# Reshaping an antibody against an acidic surface of UvrC

The binder covers a patch of the target where acidic helices lie beside a strand and loops with a more greasy character. The target is excinuclease ABC subunit C (UvrC) from Rhodohalobacter, possibly only one domain of it. UvrC proteins cut damaged DNA during nucleotide excision repair. The binder is an antibody Fv, with a heavy chain (HC) and a light chain (LC), each numbered straight along its own sequence.

Target sequence: MKYYLYILQSKVKETYYVGMSNDPDRRLHFHNTDNRKAHTSRYRPWKIAYSHPLESKKEAIAAESKVKSWKSKKMIRLLIEDVINIEDYL

Starting binder: VH: QVQLVESGGGLVQPGRSLRLSCAASGFEFDDSAMHWVRQVPGKGLEWVSGISRSGSYTVYADFVKGRFTIARDNAKNSLFLQMNSLRAEDTALYYCAKPPAPPPFGSWYSAVWGQGTTVTVSS VL: AIQMTQSPSSLSASVGDRVTITCRTSQTVRRRLNWYQQKPGKAPKLLIYDANNLQSGVPSRFSGSGYGTDFTLTISSLQPEDFATYFCQQRDRRYIAFGQGTKVEIK

This is the structural model for those sequences.
Amino acid sequence: MKYYLYILQSKVKETYYVGMSNDPDRRLHFHNTDNRKAHTSRYRPWKIAYSHPLESKKEAIAAESKVKSWKSKKMIRLLIEDVINIEDYL
Amino acid sequence: QVQLVESGGGLVQPGRSLRLSCAASGFEFDDSAMHWVRQVPGKGLEWVSGISRSGSYTVYADFVKGRFTIARDNAKNSLFLQMNSLRAEDTALYYCAKPPAPPPFGSWYSAVWGQGTTVTVSS
Amino acid sequence: AIQMTQSPSSLSASVGDRVTITCRTSQTVRRRLNWYQQKPGKAPKLLIYDANNLQSGVPSRFSGSGYGTDFTLTISSLQPEDFATYFCQQRDRRYIAFGQGTKVEIK
């Protein structure tokens, strides 16, 4: 089973949601349609801007944590543009 | 069908300039990084330069640094290589290519190479 | 700069043979190594990406392995259309390079 680091980008503001999943499409649908008050509902709609397959769930969790730790839109843009590879930071 | 068509090659003297073009079709050009790769007689394949999907980030092999400039025009689905201060060792068949990047989510591209355009640098 | 060394530079083999080609890098590239096939007068064709992933449309007799600095391309049962030159390529953004090639010839 493949696990992904994925990044959603809001269509209404430059803001990003970082996650990991075995099914990023399902997670995109959830974030666009969940009726609860959540950070992600404020900036709907979302699109998948980046998806990077990883070899294990453990590696995907580490990748998610690493990207979140940067707290940097610039670093996220570099991932989306394929300028940097997340695997270099694991 | 995904197609990459290079043009602009020719015979030039050392020290002169040449601009290569690559016309792309059959895919979302602005969703793909692009590369130039050359095949040098006797040396095989050499990666020359790459450019990110937006054009904001470029990278060059050391042997062309300061002499070549990669650029793209996403509105025209076109990739370019400006080659200045040409040397005899730049003689090669130049390909534009889509890299074998990890597939984007929901979007799987085969690696695709053009037919190449020949550059000959000779007195 | 990362240096790439393929072994052997050439080999002769018969249809049906198992063929193994190696690629060594001077520094770790983790799994970021690809394999290409090139026939005379044709552009290179991607066979294997990221060490062990078979490209769509490539026959299952091709396989790749390795991690770090040592990588192998294997053809389990050589076919007439497999006589070609094979290149490895590392794709680290700072160290993109091709190996010098391995020519596979008919015996």

All structures and outcomes below were computed from predicted models of the interface, not measured, and whether any design really binds is unknown.

In the starting model, HC S52, R53, S54 and Y57 in CDR-H2 gathered around target I80 and E81, with Y57 also touching L78 and V83. HC F105 in CDR-H3 lay against target I48 and S51. The light chain brought arginines to the acids: R30 to E59, R31 to E55 and E87, R32 to E87, and R93 to D88. Each design below was compared with the best one so far, called the parent.

## LC R32->S/R91->Q/R93->P

Once LC R32->S/R91->Q/R93->P was introduced, the binder was predicted to become neither tighter nor weaker, so the parent stayed. In CDR-L1, R32 had a salt bridge with target E87, while S32 only came near N85. In CDR-L3, R93 gave up its salt bridge with D88, and P93 rested on V83 instead. Position 91 had no steady target contact either way. The contacts do not explain why losing two charged pairs cost so little.

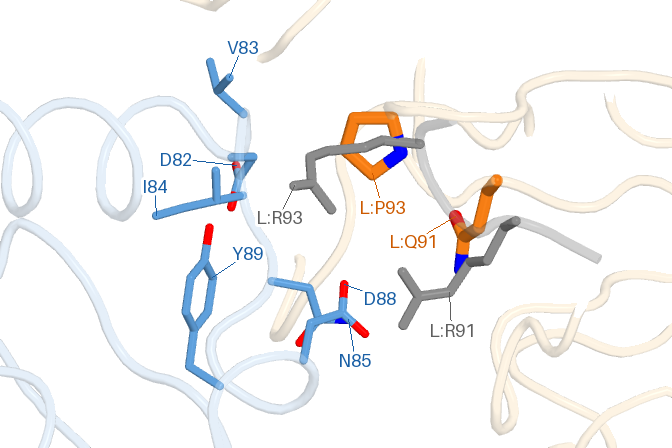
Close-up of LC R93->P and R91->Q near target D82, V83, N85 and D88, with the old side chains gray, the new ones orange and the target's residues blue. Each close-up shows one of several predicted models, with close polar atoms joined by dashes; the text goes by what most predictions agree on, which may be fewer bonds.

## HC Y57->F with LC R31->Y/R93->D

Following HC Y57->F with LC R31->Y/R93->D, the binder–target complex showed impaired binding in the prediction, and the parent was kept. In the parent, HC Y57 packed against target L78, E81 and V83, LC R31 paired with E55 and E87, and LC R93 paired with D88. The new model gave no dependable placement for the replacements. One likely contributor is charge, since D93 would bring a negative group towards an acidic surface, but the three mutations cannot be separated.

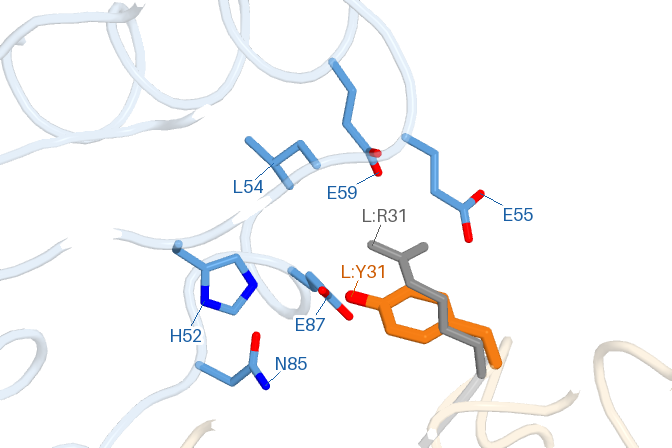
Close-up of LC R31->Y, laid onto the earlier design's pose, near target E55, E59 and E87.

## LC R91->K

Note: LC R91->K was expected to strengthen the complex with the target by a large margin, and it was carried forward into a new parent. The position is in CDR-L3. Neither R91 nor K91 made a steady target contact in the models compared here, and both side chains are positively charged. The contacts therefore leave the size of this predicted gain unexplained.

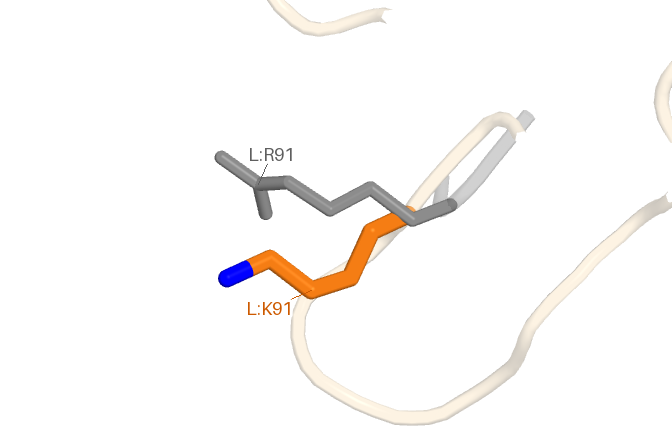
Close-up of LC R91->K, with the old binder laid onto the new pose and no target residue close enough to be drawn.

## LC N53->S/D92->Y

The LC N53->S/D92->Y change was predicted to hurt binding badly, so the parent, now with K91, was retained. N53 in CDR-L2 had only a loose approach to target K2, and D92 in CDR-L3 had no steady contact. Neither S53 nor Y92 could be placed with confidence. Tyrosine is much larger than aspartate and lacks its charge, which may have disturbed the loop, but this design does not show which mutation did the damage.

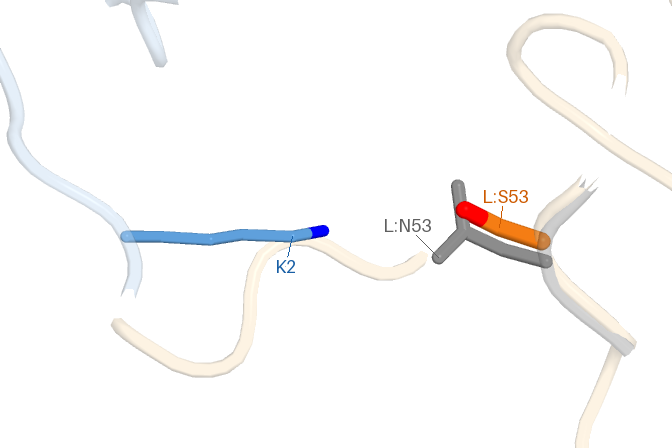
Close-up of LC N53->S, laid onto the earlier design's pose, near target K2.

## HC R53->Q

HC R53->Q in the binder, when compared with the running best, produced looser binding in the prediction, and R53 stayed. This CDR-H2 arginine packed on target I80, and its side chain hydrogen-bonded to the backbone of A49 and I80. Q53 kept the bond to the I80 backbone and added one from its own backbone to E81, but lost the A49 bond and the packing on I80. Glutamine's shorter side chain probably gave less coverage. Elsewhere, HC F105 gained packing on S51.

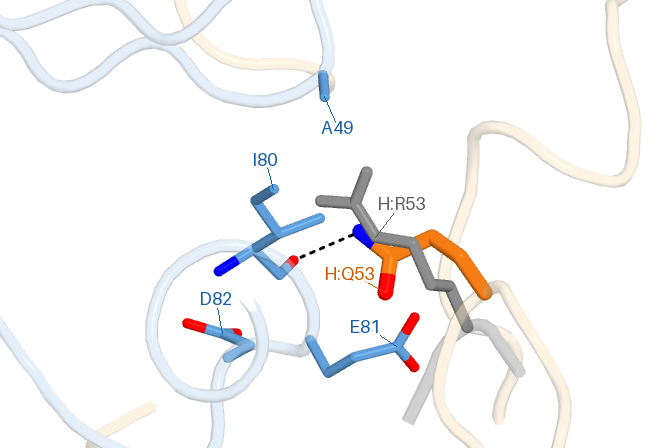
Close-up of HC R53->Q near target A49, I80 and E81.

## HC R53->Q with LC R31->M/N53->S

Once HC R53->Q was introduced together with LC R31->M/N53->S, the binder was predicted to become neither tighter nor weaker. The parent did not change. Q53 made the same contacts as in the previous design. LC R31 lost its salt bridges with target E55 and E87 and its bond to the P53 backbone, while M31 packed on P53, L54 and E55. S53 gained a hydrogen bond to K2, and so did the backbone of LC D50. HC P102 also settled on Y50, and LC R32 paired with E87. These gains may have offset the lost charge pairs, though no single mutation can be credited.

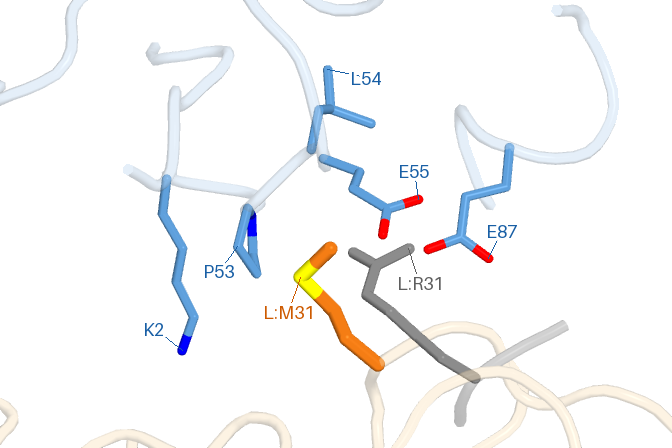
Close-up of LC R31->M near target P53, L54, E55 and E87.

## HC S56->L with LC R31->M

Following HC S56->L with LC R31->M, the binder–target complex was predicted to show unchanged binding, and the parent was kept. HC position 56, in CDR-H2, had no steady target contact before or after. M31 again exchanged arginine's salt bridges for packing, this time on target K2, P53 and L54. LC N52 and the backbone of LC D50 gained hydrogen bonds to K2, and LC R32 paired with E87, but HC R53 lost its bond to the I80 backbone. With gains and losses on both chains, a level result is plausible.

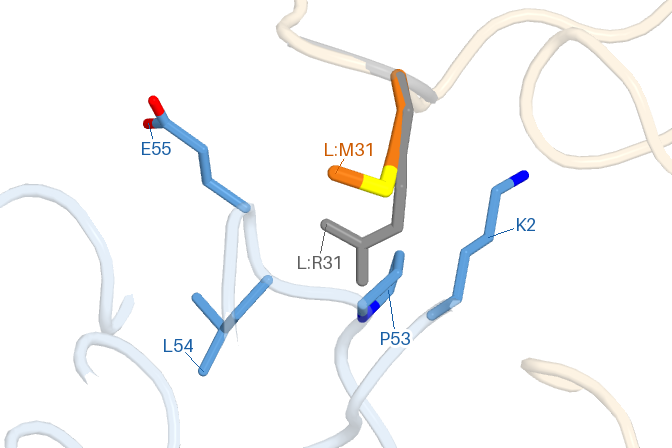
Close-up of LC R31->M, with the old binder laid onto the new pose, near target K2, P53, L54 and E55.

## HC R53->Q/S56->L/Y109->G

Note: HC R53->Q/S56->L/Y109->G was expected to strengthen the complex with the target, and all three mutations were carried into the new parent. Q53 kept its bond to the I80 backbone and its own backbone bond to E81, and now also packed on E81. L56 and G109, the latter in CDR-H3, made no steady target contact, just like the residues they replaced. LC R30 and Y67 each lost a contact with E55. Since R53->Q alone had been predicted to loosen binding, the gain seems to depend on its new companions, but the contacts do not show how.

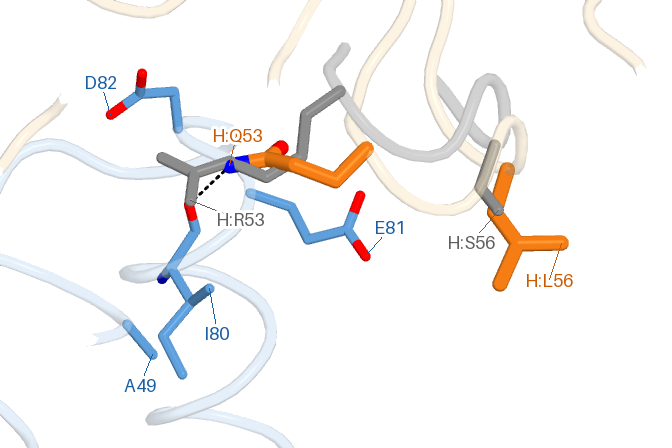
Close-up of HC R53->Q and S56->L near target A49, I80 and E81.

## HC D31->E/F105->M with LC N52->R

The HC D31->E/F105->M change, made together with LC N52->R, was predicted to hurt binding, and the parent stayed. In CDR-H1, E31 kept D31's salt bridge with target K47. F105 had no steady contact in this parent, and M105 came only loosely near I48, while HC P104 gained packing there. In CDR-L2, N52 had been close to K2, but R52 made no steady contact. Two positive charges repel, which may explain that last loss. The three mutations were not tested apart.

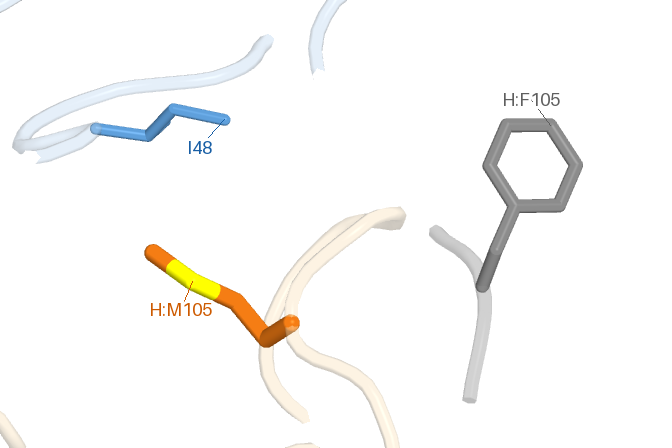
Close-up of HC F105->M, with the old binder laid onto the new pose, near target I48.

## HC Y57->F with LC R31->G

HC Y57->F with LC R31->G in the binder, when compared with the running best, produced looser binding in the prediction, so neither was kept. F57 still packed on target E81 and V83 but lost L78. R31 had packed on E55 and formed a salt bridge with it, while G31 was left with only a slight approach. Glycine has no side chain to replace that contact, a probable part of the loss, though the share due to Y57->F is unknown.

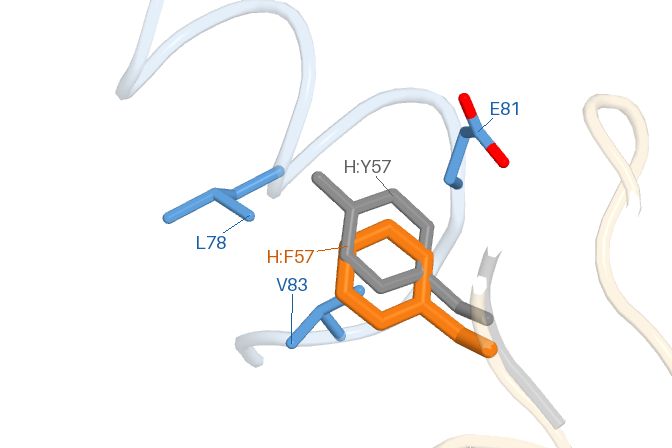
Close-up of HC Y57->F near target L78, E81 and V83.

## LC R93->F

Once LC R93->F was introduced, the binder was predicted to become weaker, and R93 was retained. The arginine had packed on target N85 and formed a salt bridge with D88. F93 turned to D82 and V83 instead. An uncharged ring cannot replace the charge pair, which probably explains the loss. Proline also lacked that charge and came out level earlier, but alongside two other mutations.

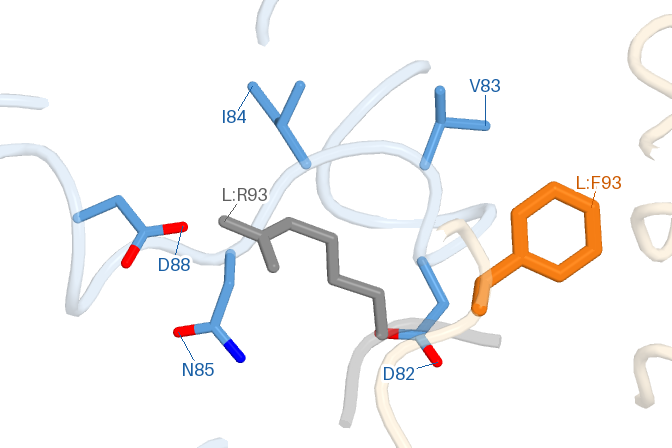
Close-up of LC R93->F near target D82, V83, N85 and D88.

## HC Q53->M

Following HC Q53->M, the binder–target complex was predicted to show severely impaired binding, and the parent kept Q53. The glutamine had bonded to the I80 backbone, packed on target E81, and bonded to E81 through its own backbone. M53 kept none of these and only packed on I80. HC P104 gained packing on I48, evidently without making up the difference. Methionine's nonpolar side chain cannot replace glutamine's hydrogen bond, a likely reason for the drop.

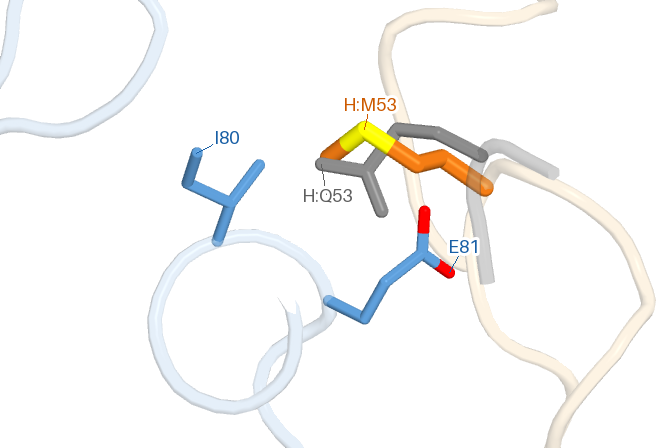
Close-up of HC Q53->M near target I80 and E81.

## LC R94->K

Note: LC R94->K was expected to weaken the complex with the target, and the parent was unchanged. R94, in CDR-L3, had packed on target D82, whereas K94 made no steady contact. LC R30 gained a salt bridge with E55 in the same model. Because lysine keeps the positive charge, the loss more likely reflects arginine's larger side chain and its contact with D82.

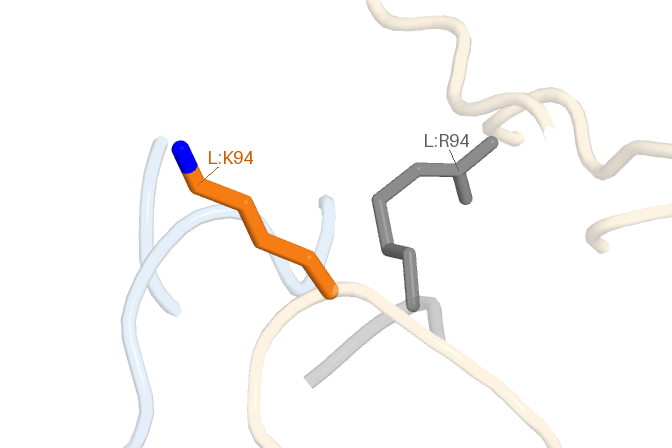
Close-up of LC R94->K, with the old binder laid onto the new pose and no target residue close enough to be drawn.

## HC Q53->Y/P102->N with LC R30->H

The HC Q53->Y/P102->N change, made together with LC R30->H, was predicted to hurt binding badly, and none of it was kept. In the parent, Q53 held target I80 and E81, HC P102 in CDR-H3 packed on S51, and LC R30 paired with E59 and E87. The model could not place any of the three replacements with confidence. Histidine usually carries less positive charge than arginine, which may have weakened the hold on the acids, but the blame cannot be divided.

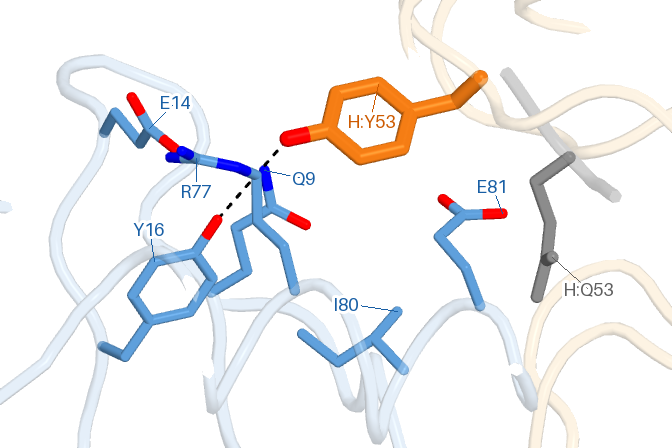
Close-up of HC Q53->Y near target I80 and E81.

## LC R31->M/N53->S

LC R31->M/N53->S in the binder, when compared with the running best, produced tighter binding in the prediction, and both mutations entered the new parent. R31 had packed on target E55 and paired with it. M31 packed on P53 and L54 as well as E55, a reasonable match for a nonpolar side chain. S53 made a hydrogen bond to K2, where N53 had only come near. LC R30 also gained packing and a salt bridge at E55, and HC D31 packed on K47. The two mutations share the credit.

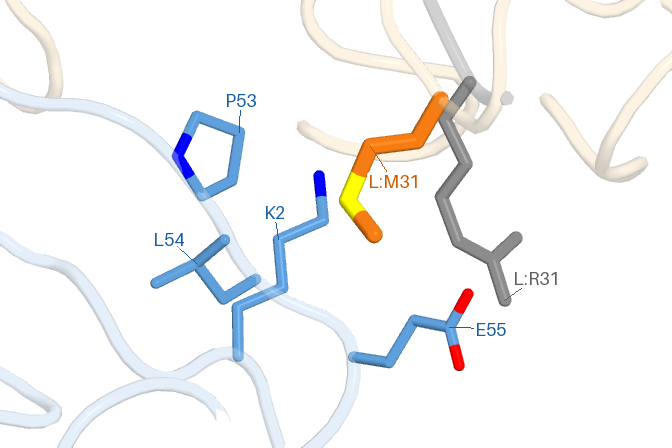
Close-up of LC R31->M near target K2, P53, L54 and E55.

## LC R32->I

Once LC R32->I was introduced, the binder was predicted to become much weaker, and R32 stayed. The arginine had packed on target E87 and formed a salt bridge with it. I32 packed on P53 instead, and its neighbor M31 gained K2 but lost L54. The missing charge pair with E87 is the likely cause. Serine had lost it too in an earlier level result, but with other mutations and in a different parent.

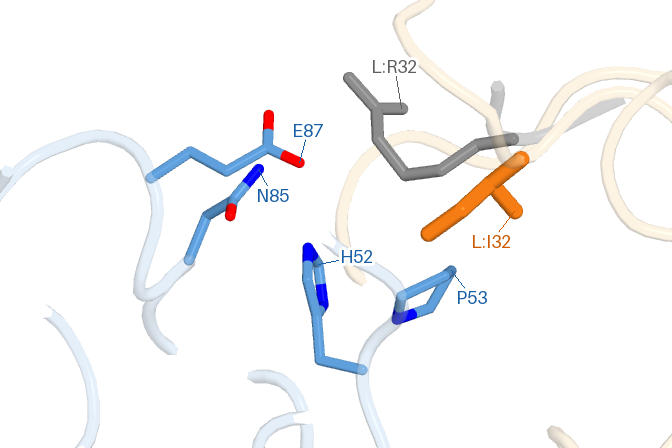
Close-up of LC R32->I near target P53, N85 and E87.

## HC P99->E

Following HC P99->E, the binder–target complex was predicted to show unchanged binding, so P99 stayed. This CDR-H3 proline had no steady target contact. E99 placed a negative charge near target D82, where repulsion would be expected, while HC P104 gained packing on Y4. The contacts do not settle why the result was level.

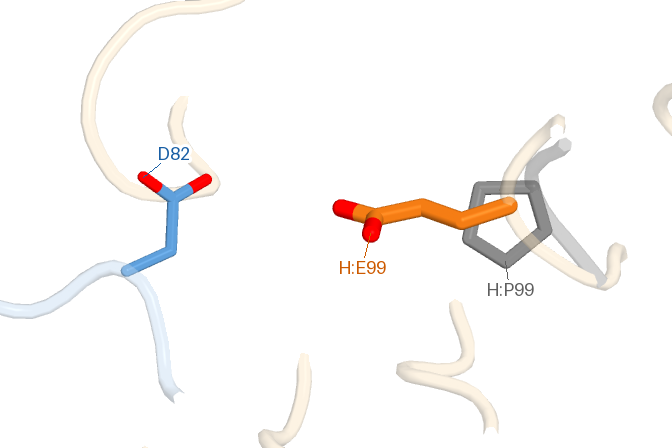
Close-up of HC P99->E near target D82.

## The best design

The best design overall was the parent that gained LC R31->M/N53->S. It also carries LC R91->K and HC R53->Q/S56->L/Y109->G, and it was predicted to bind far better than the starting binder.

Final binder: VH: QVQLVESGGGLVQPGRSLRLSCAASGFEFDDSAMHWVRQVPGKGLEWVSGISQSGLYTVYADFVKGRFTIARDNAKNSLFLQMNSLRAEDTALYYCAKPPAPPPFGSWGSAVWGQGTTVTVSS VL: AIQMTQSPSSLSASVGDRVTITCRTSQTVRMRLNWYQQKPGKAPKLLIYDANSLQSGVPSRFSGSGYGTDFTLTISSLQPEDFATYFCQQKDRRYIAFGQGTKVEIK

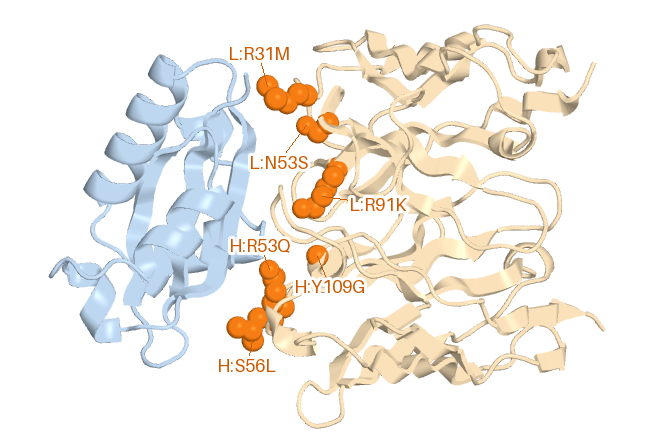
The whole final complex, with the target pale blue, the binder pale orange, and the side chains that differ from the start shown as orange spheres.

## What this target wants from a binder

The predictions favor positive charge from the light chain, facing the target's acids. In the final model, R30 reaches E55, E59 and E87, R32 holds E87, R93 pairs with D88, and R94 lies on D82. Single mutations at 32, 93 and 94 support keeping arginine there: isoleucine, phenylalanine and even lysine were each predicted to be worse. Serine at 32 and proline at 93 were tolerated in one combined design, so the rule is not absolute. LC 91 favors lysine over arginine, and in the final model K91 pairs with D82.

Charge is not needed everywhere. At LC 31, methionine suits the surface around P53 and L54, while tyrosine and glycine appeared only in weaker combinations. Near K2, small polar residues at LC 52 and 53 look suitable, and adding arginine at 52 is a doubtful choice.

On the heavy chain, CDR-H2 should offer hydrogen bonds to I80 and E81. S52 and S54 do so but were never varied. Glutamine at 53 worked with L56 and G109 but not alone, and methionine there is best avoided. Y57 is worth keeping, although phenylalanine was only tried in company. In CDR-H3, the prolines and F105 add packing around Y4, D25, I48 and S51.